Mutating a nanobody against a Streptomyces DeoR family regulator

The target, a DeoR family transcriptional regulator from Streptomyces (possibly one domain of it): MSAHRDRQNRLLDAIRTHGGTWNTSSVLDLYKLTDPGVVCRHTARRDLDVLHRTGHLTVINEPNNRHYELSVRHRAAA

The starting nanobody: QVQLVESGGGLVQAGGSLRLSCAASGRSSSSYSMGWFRQAPGKEREFVAAIYWSNGNTYYADSVKGRFTISRDNAKNTVYLQMNSLKPEDTAVYYCAALFILLPGGGDDFKPVYWGQGTQVTVSS

Predicted structure:
Amino acid sequence: MSAHRDRQNRLLDAIRTHGGTWNTSSVLDLYKLTDPGVVCRHTARRDLDVLHRTGHLTVINEPNNRHYELSVRHRAAA
Amino acid sequence: QVQLVESGGGLVQAGGSLRLSCAASGRSSSSYSMGWFRQAPGKEREFVAAIYWSNGNTYYADSVKGRFTISRDNAKNTVYLQMNSLKPEDTAVYYCAALFILLPGGGDDFKPVYWGQGTQVTVSS
């Protein structure tokens, strides 16, 4: 199990717990507290993309406000 | 990137009530839970109350349970602290915070990310 997958699983758990909408900046703020070796916006952006591409998150593309929320299937299962 | 604006502080007699408000704005403000901390003169800033964004679960310091109520208006991205039965020991600067609530060891762990400027609450005898 890679360190990247572990971090991505922790992110998904946080999103399931807190709800709401997430973007690169809010993920980076979380990572500064939970994953102190990761303080790069590119990592936060990539992790959100991975969770989107794997079906966990829905992306909402607005001008200058790309953000994510938990996909309906996962919300219904909770 | 989150701005917090507090209001509602002031001077009140012991036994009285005040309601604090904190409006949050910014691109990612809906990702954070919200809470209140306070700092009395010569003391460290201490946790008062927090509320989860998603389910509305609330948490209180033991010293304020039964007297203070935290609530949130998600549409306005605003959090409130209703303070009843105020005591002189509640005198402090009250700070709104945007925070994460983490459970790394199975207990609640309140991690502020952004702070407001603070509002003074003074409770006279």
């Amino acid at each position: 199990m890679s360190a990247h997958r572990d971090r991505q699983n922790r992110l998904l758990d946080a999103i399931r717990t807190h709800g709401g909408t997430w973007n690169t900046s809010s993920v980076l703020d979380l990572y500064k507290l939970t994953d102190p070796g990761v303080v790069c916006r590119h990592t936060a952006r990539r992790d959100l993309d991975v969770l989107h591409r794997t079906g966990h998150l829905t992306v909402i593309n607005e001008p200058n406000n790309r953000h994510y929320e938990l996909s309906v299937r996962h919300r219904a299962a909770a | 990137q989150v701005q917090l604006v507090e209001s509602g502080g002031g001077l009140v007699q012991a036994g009285g009530s005040l309601r604090l408000s904190c409006a949050a704005s910014g691109r990612s403000s809906s990702s954070y839970s919200m809470g209140w901390f306070r700092q009395a003169p010569g003391k460290e800033r201490e946790f008062v109350a927090a509320i989860y964004w998603s389910n509305g679960n609330t948490y209180y310091a033991d010293s304020v349970k039964g007297r203070f109520t935290i609530s949130r208006d998600n549409a306005k991205n605003t959090v409130y602290l209703q303070m009843n039965s105020l005591k002189p020991e509640d005198t402090a600067v009250y700070y709104c915070a945007a925070l994460f609530i983490l459970l790394p060891g199975g207990g609640d762990d309140f991690k502020p990310v952004y702070w407001g400027q603070g509002t003074q609450v003074t409770v006279s005898s």

The site runs from the end of one target helix (Thr17, His18), through a loop (Gly19 to Trp22), and along another helix (Ser26, Asp29, Leu30, Leu33, Thr34). The nanobody's CDR1 lies against Thr21, Trp22, Ser26 and Asp29, CDR2 meets Thr17 and His18, and CDR3 reaches from His18 across to Thr34. Numbering is sequential along each chain, not an antibody scheme. All structures and binding outcomes here come from computation, and none is measured. Every mutation is in the nanobody, and each design is compared with the running best, initially the starting sequence.

1. Leu103 to Tyr and Lys111 to Pro, both in CDR3, give a design that ranks far lower. Leu103 has no stable contact with the target, while Lys111 rests against the target's Leu33. The mutant cannot be placed reliably, so there are no new contacts to read, and this design alone cannot tell the two mutations apart.

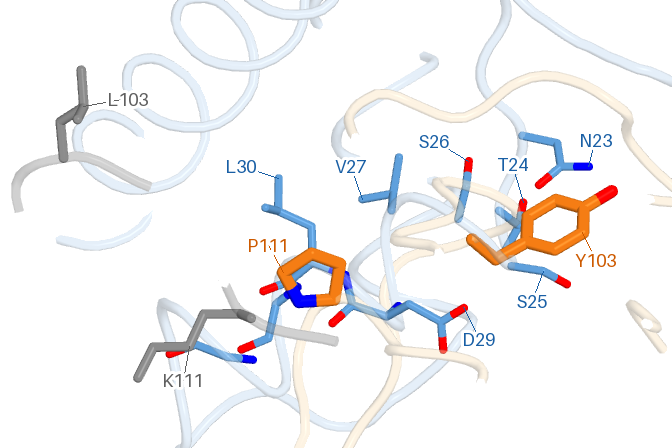
Lys111 to Pro and Leu103 to Tyr, overlaid on the earlier pose near the target's Asp29, Leu30 and Leu33, with old side chains gray, new ones orange and target residues blue. Only one of the repeated predictions is pictured each time, with dashes for its possible hydrogen bonds; a bond that most other predictions lack is treated as absent in the text.

2. Lys111 to Pro by itself scores far below the starting design, again with no dependable binding position. This mutation is therefore enough to account for design 1. Lysine has a long, flexible hydrocarbon stem that can lie along the target's Leu33. Proline lacks that reach and restricts the backbone, which may disturb the shape of CDR3.

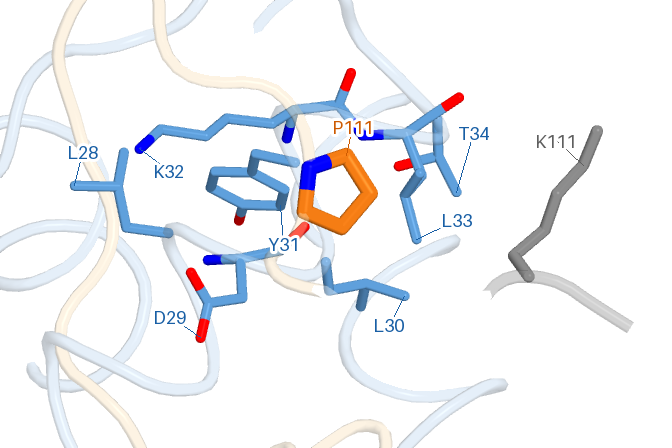
Lys111 to Pro, overlaid on the earlier pose beside target residues Leu28 through Thr34.

3. With Ser33 to Thr in CDR1, plus Pro104 to Leu and Phe110 to Tyr in CDR3, the nanobody is predicted to bind better. Ser33 only grazes the target's His18, whereas Thr33 hydrogen bonds to it. Threonine keeps the hydroxyl and adds a methyl that may help orient it. Positions 104 and 110 make no lasting target contact before or after. The new bond is the visible explanation, but the other two mutations could act through loop shape, so the credit stays open. All three carry forward in the running best.

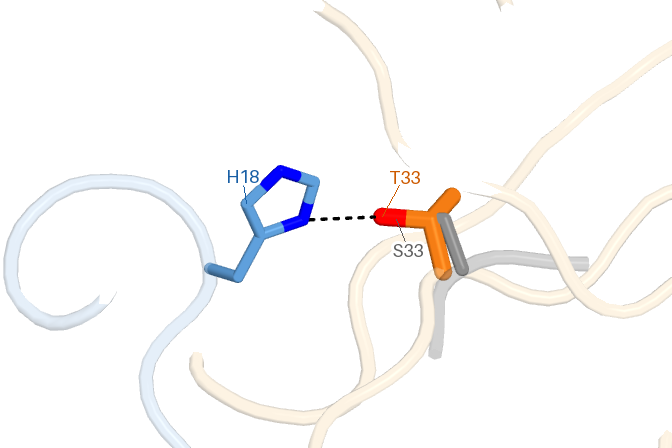
Ser33 to Thr beside the target's His18.

4. Lys111 to Pro, on this new background, is expected to be a much weaker binder. The lysine's contact with the target's Leu33 gives way to an uncertain placement, so the mutations from design 3 do not compensate.

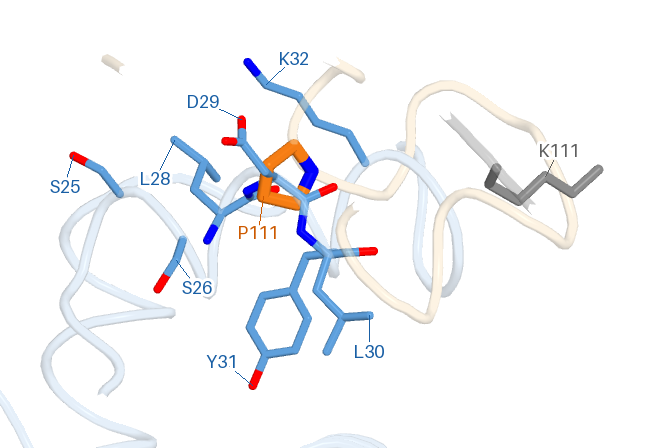
Lys111 to Pro, overlaid on the earlier pose near the target's Ser26, Asp29 and Lys32.

5. Ser28 to Tyr and Ser31 to Ile, both in CDR1, put the design far below the running best. Ser28 only brushes the target's Thr21, Asn23 and Ser26. Ser31 is more engaged, with a backbone-to-backbone hydrogen bond to Thr21, contact with Trp22 and a hydrogen bond to Ser26. No trustworthy pose emerges for the mutant. Isoleucine has no hydroxyl and may crowd this close approach, though the bulky tyrosine could also be responsible.

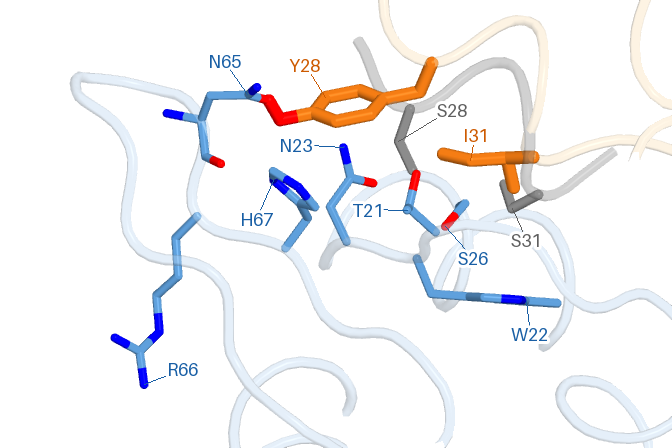
Ser31 to Ile and Ser28 to Tyr near the target's Thr21, Trp22, Asn23 and Ser26.

6. Tyr52 to Trp in CDR2 ranks about level with the running best and is not kept. Tyrosine leans on the target's Thr17 and His18, and tryptophan keeps only His18. Elsewhere, the nanobody's Ser29 and Ser30 gain hydrogen bonds to the target's Thr21, and its Val113 picks up Leu33. A larger ring seems to be tolerated without any net benefit.

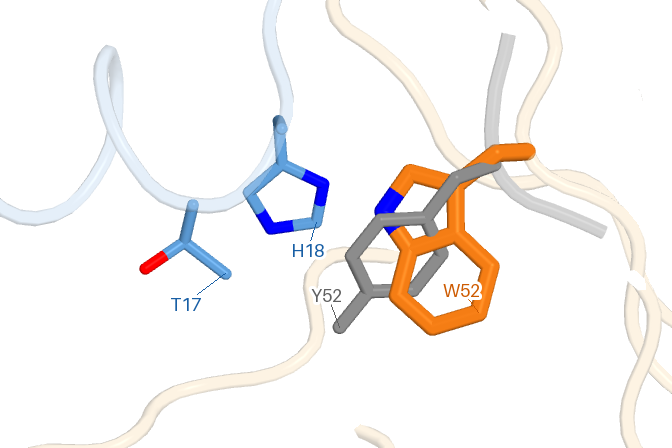
Tyr52 to Trp beside the target's Thr17 and His18.

7. Ser31 to Tyr in CDR1 and Tyr114 to Ser in CDR3 are together predicted to bind much worse, and the binding position becomes unclear. Tyr114 lies against the target's Asp29 and hydrogen bonds to it, a reach that serine probably cannot match. Meanwhile a large ring replaces the small residue tucked against the target's Thr21, Trp22 and Ser26. Either mutation could explain the drop.

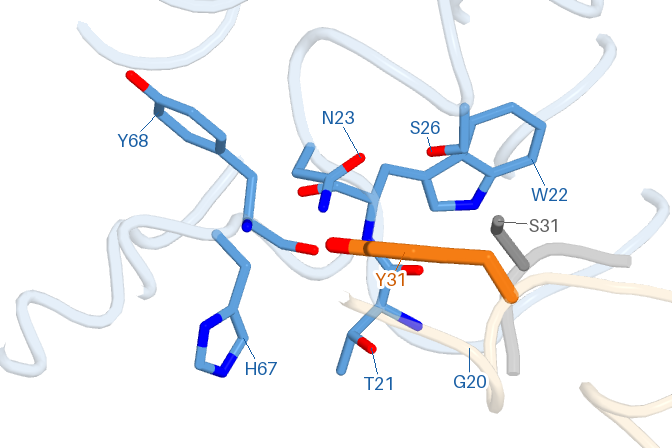
Ser31 to Tyr, overlaid on the earlier pose near the target's Thr21, Trp22 and Ser26.

8. Ser31 to Leu with Phe100 to Leu scores far lower and yields no reliable complex. Phe100, in CDR3, sits at the center of the site among the target's His18, Trp22, Asp29, Leu30 and Leu33. Leucine is still hydrophobic but lacks the broad, flat face that suits such neighbors. Position 31 has now been enlarged in three designs that rank far lower, which suggests limited room, although it never changes alone.

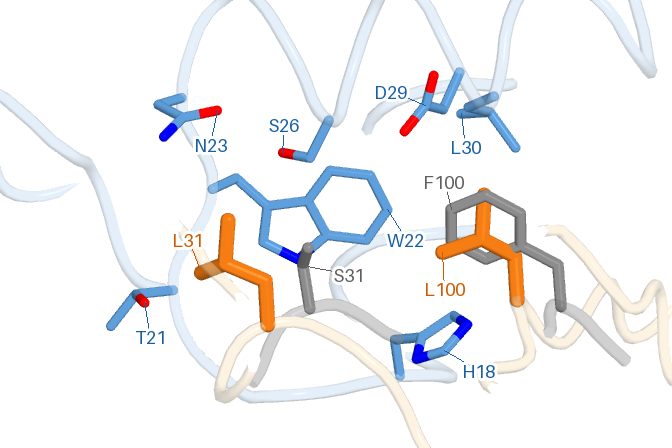
Phe100 to Leu and Ser31 to Leu near the target's His18, Trp22, Ser26 and Leu30.

9. Tyr52 to Ile is predicted to bind much better and becomes the running best. Isoleucine keeps the contact with the target's His18 and gives up Thr17. The nanobody's Val113 gains contact with Leu33, and its Ser31 loses the hydrogen bond to Ser26. Tryptophan also dropped Thr17 and brought Val113 onto Leu33, so those shifts do not explain the large gain. A compact aliphatic side chain may simply fit beside His18 more comfortably than either ring.

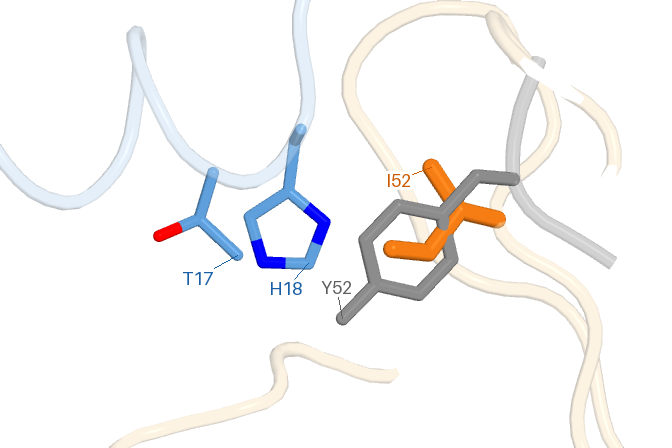
Tyr52 to Ile beside the target's Thr17 and His18.

10. Lys111 to Pro, now alongside Ile52, ranks far lower. The lysine still meets the target's Leu33 in the running best, and the proline version again has no well-defined pose. The CDR2 change evidently does not make up for it.

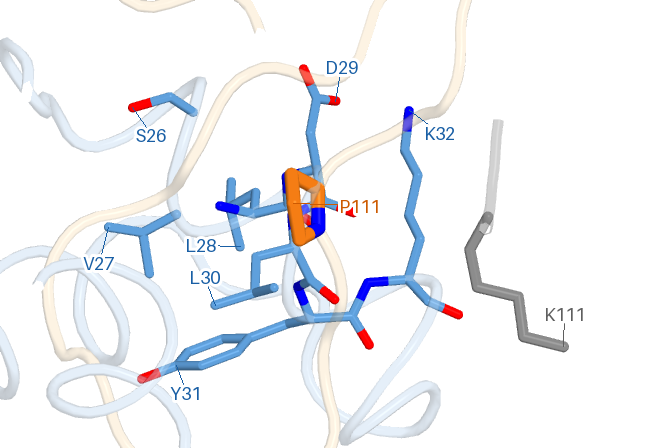
Lys111 to Pro, overlaid on the earlier pose beside target residues Ser26 through Lys32.

11. Ser54 to Met in CDR2 is expected to be a weaker binder. Ser54 hydrogen bonds to the backbone of the target's His18 and touches Gly19. Methionine lies across Gly19 and Gly20, but the hydrogen bond is gone. A glycine loop offers mostly polar backbone, so a hydrophobic side chain probably recovers too little there to pay for that loss.

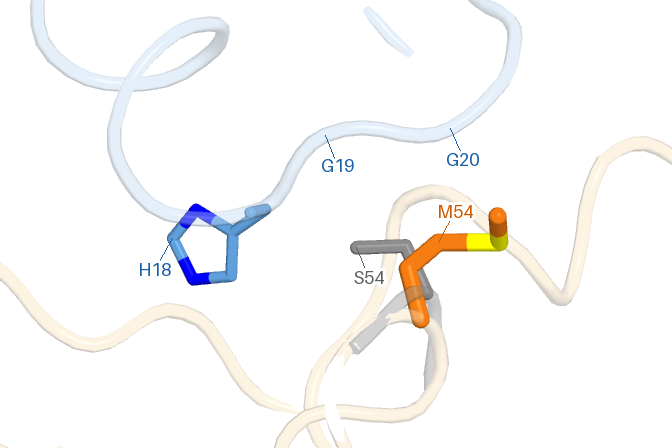
Ser54 to Met beside the target's His18, Gly19 and Gly20.

12. Arg27 to Gln in CDR1, Ser54 to Pro and Phe100 to Tyr combine to score far below the running best, with no credible placement. Arg27 has no consistent target contact at this stage. Proline removes the hydroxyl near the target's His18 backbone and constrains CDR2, while tyrosine adds a hydroxyl among Phe100's largely nonpolar neighbors. Both are plausible causes, but no mutation is isolated.

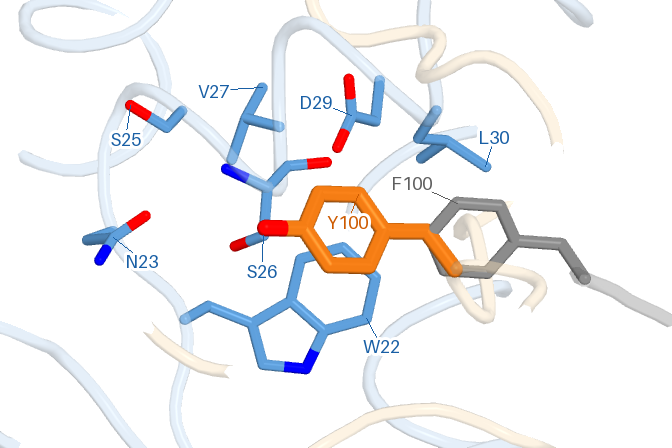
Phe100 to Tyr, overlaid on the earlier pose near the target's Trp22, Asp29 and Leu30.

13. For Lys111 to Ile, the prediction is much worse binding. Isoleucine still touches the target's Leu33, but the nanobody's Val113 no longer does. A hydrophobic contact at position 111 is therefore not enough. Since both proline and isoleucine do poorly, lysine's length, flexibility or charge may help arrange CDR3, though the contacts do not settle which.

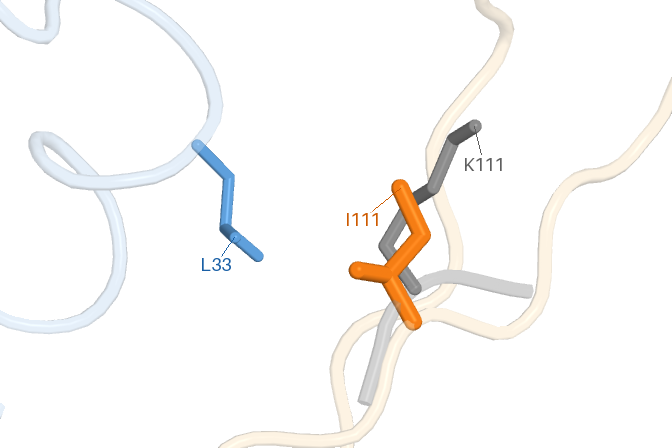
Lys111 to Ile beside the target's Leu33.

14. Ser30 to Asp in CDR1, Ser54 to Pro and Phe100 to Lys rank far lower as a set, and the pose is unresolved. Ser30 hydrogen bonds to the target's Thr21, including its backbone, and aspartate's side chain would ordinarily accept such bonds but not donate them. Lysine puts a charge where the phenyl ring meets the target's Trp22, Leu30 and Leu33. With the His18 bond from position 54 also at risk, the blame cannot be divided.

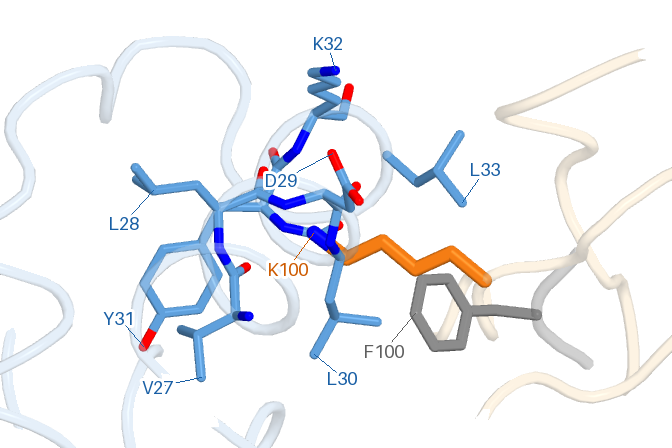
Phe100 to Lys, overlaid on the earlier pose near the target's Asp29, Leu30 and Leu33.

15. Phe100 to Ala is expected to be a far weaker binder, with no reliable position on the target. Here position 100 changes alone. A methyl group cannot span the target's His18, Trp22, Asp29, Leu30 and Leu33, so the result supports the ring as a central anchor.

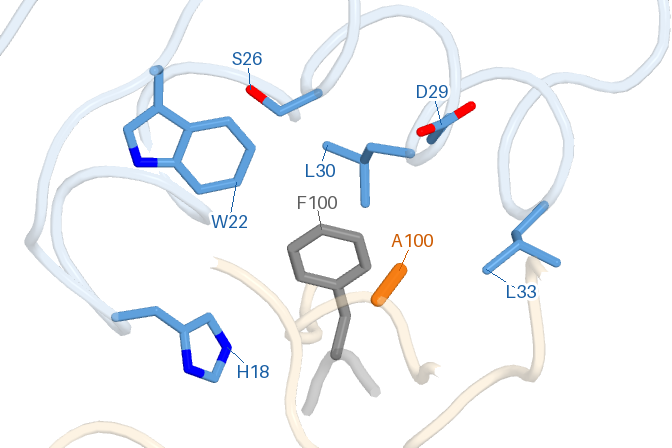
Phe100 to Ala among the target's His18, Trp22, Ser26, Asp29, Leu30 and Leu33.

16. Ser29 to Leu in CDR1 and Leu103 to Tyr in CDR3 score above the running best, and both carry forward. Position 29 has no stable target contact either way, and Tyr103 only just reaches the target's Thr17. Elsewhere, the nanobody's Arg27 gains a hydrogen bond to the target's Ser25 backbone and its Leu102 settles against Leu30, while Ser54 loses contact with Gly19. The benefit may come indirectly from repositioned loops, and neither mutation can claim it alone. Tyr103 also appeared in design 1, where Pro111 could have masked any effect.

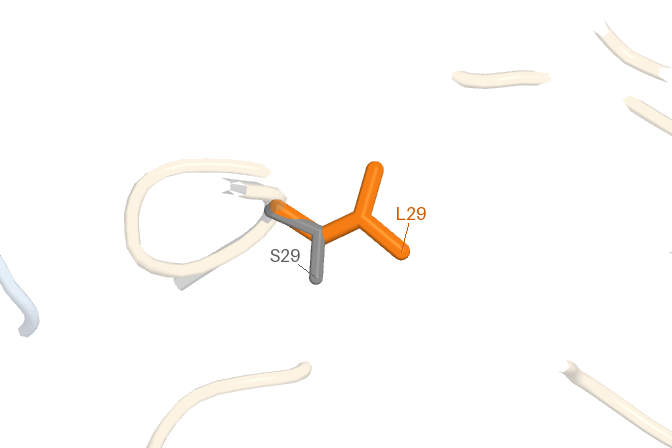
Ser29 to Leu, with no target residue close enough to be drawn.

17. Ser54 to Val is predicted to bind much worse, and its placement is uncertain. Valine has no hydroxyl to bond with the target's His18 backbone, as was true of methionine. Its branching close to the main chain may also crowd the turn, which could explain the larger drop, although the backgrounds differ.

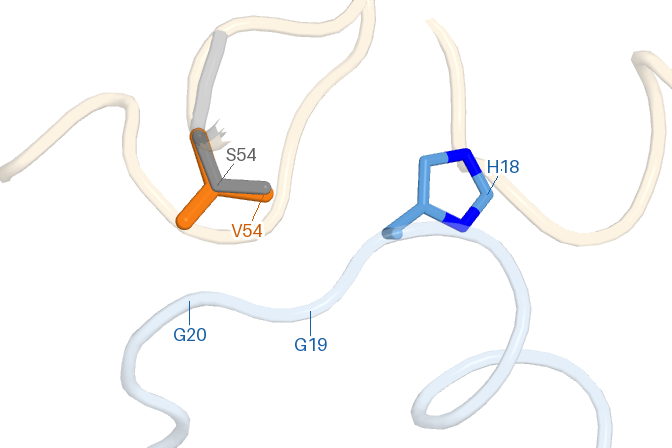
Ser54 to Val, overlaid on the earlier pose beside the target's His18, Gly19 and Gly20.

The best overall is design 16, which ranks far above the start and has a confidently predicted interface. It carries Ser29 to Leu, Ser33 to Thr, Tyr52 to Ile, Leu103 to Tyr, Pro104 to Leu and Phe110 to Tyr.

Its sequence: QVQLVESGGGLVQAGGSLRLSCAASGRSLSSYTMGWFRQAPGKEREFVAAIIWSNGNTYYADSVKGRFTISRDNAKNTVYLQMNSLKPEDTAVYYCAALFILYLGGGDDYKPVYWGQGTQVTVSS

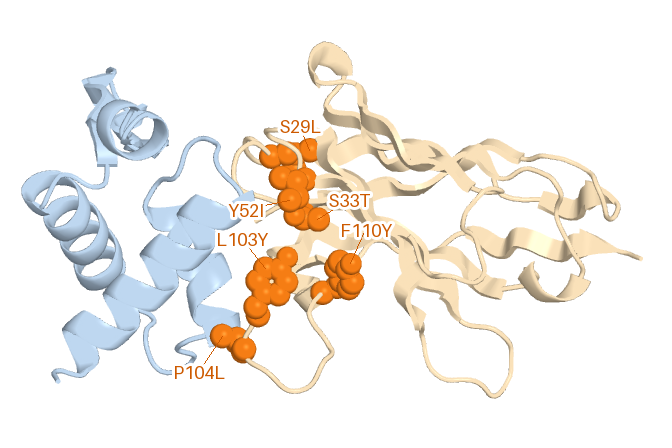
The whole final complex, with the target pale blue, the nanobody pale orange and side chains that differ from the start as orange spheres.

For this target, the predictions favor phenylalanine at nanobody position 100, filling the space among the target's His18, Trp22, Leu30 and Leu33. Around His18, they favor compact isoleucine at 52 over an aromatic ring, and serine at 54 to bond with the backbone. Thr33 adds a hydrogen bond to His18, though its benefit is never isolated. At the target's Leu33, they favor lysine at 111, with Leu102 and Val113 supplying hydrophobic contact alongside.

The rest of the modelled interface is largely polar. The nanobody's Ser30 bonds to the target's Thr21, and small Ser31 fits against Trp22. The target's Asp29 takes hydrogen bonds from Tyr32 and Tyr114 and forms a salt bridge with Arg27.

The predictions argue most directly against proline or isoleucine at 111, methionine or valine at 54, and alanine at 100. Bulky residues at 31, other replacements at 100 and the loss of Tyr114 also look unfavorable, but that evidence comes only from combined mutations.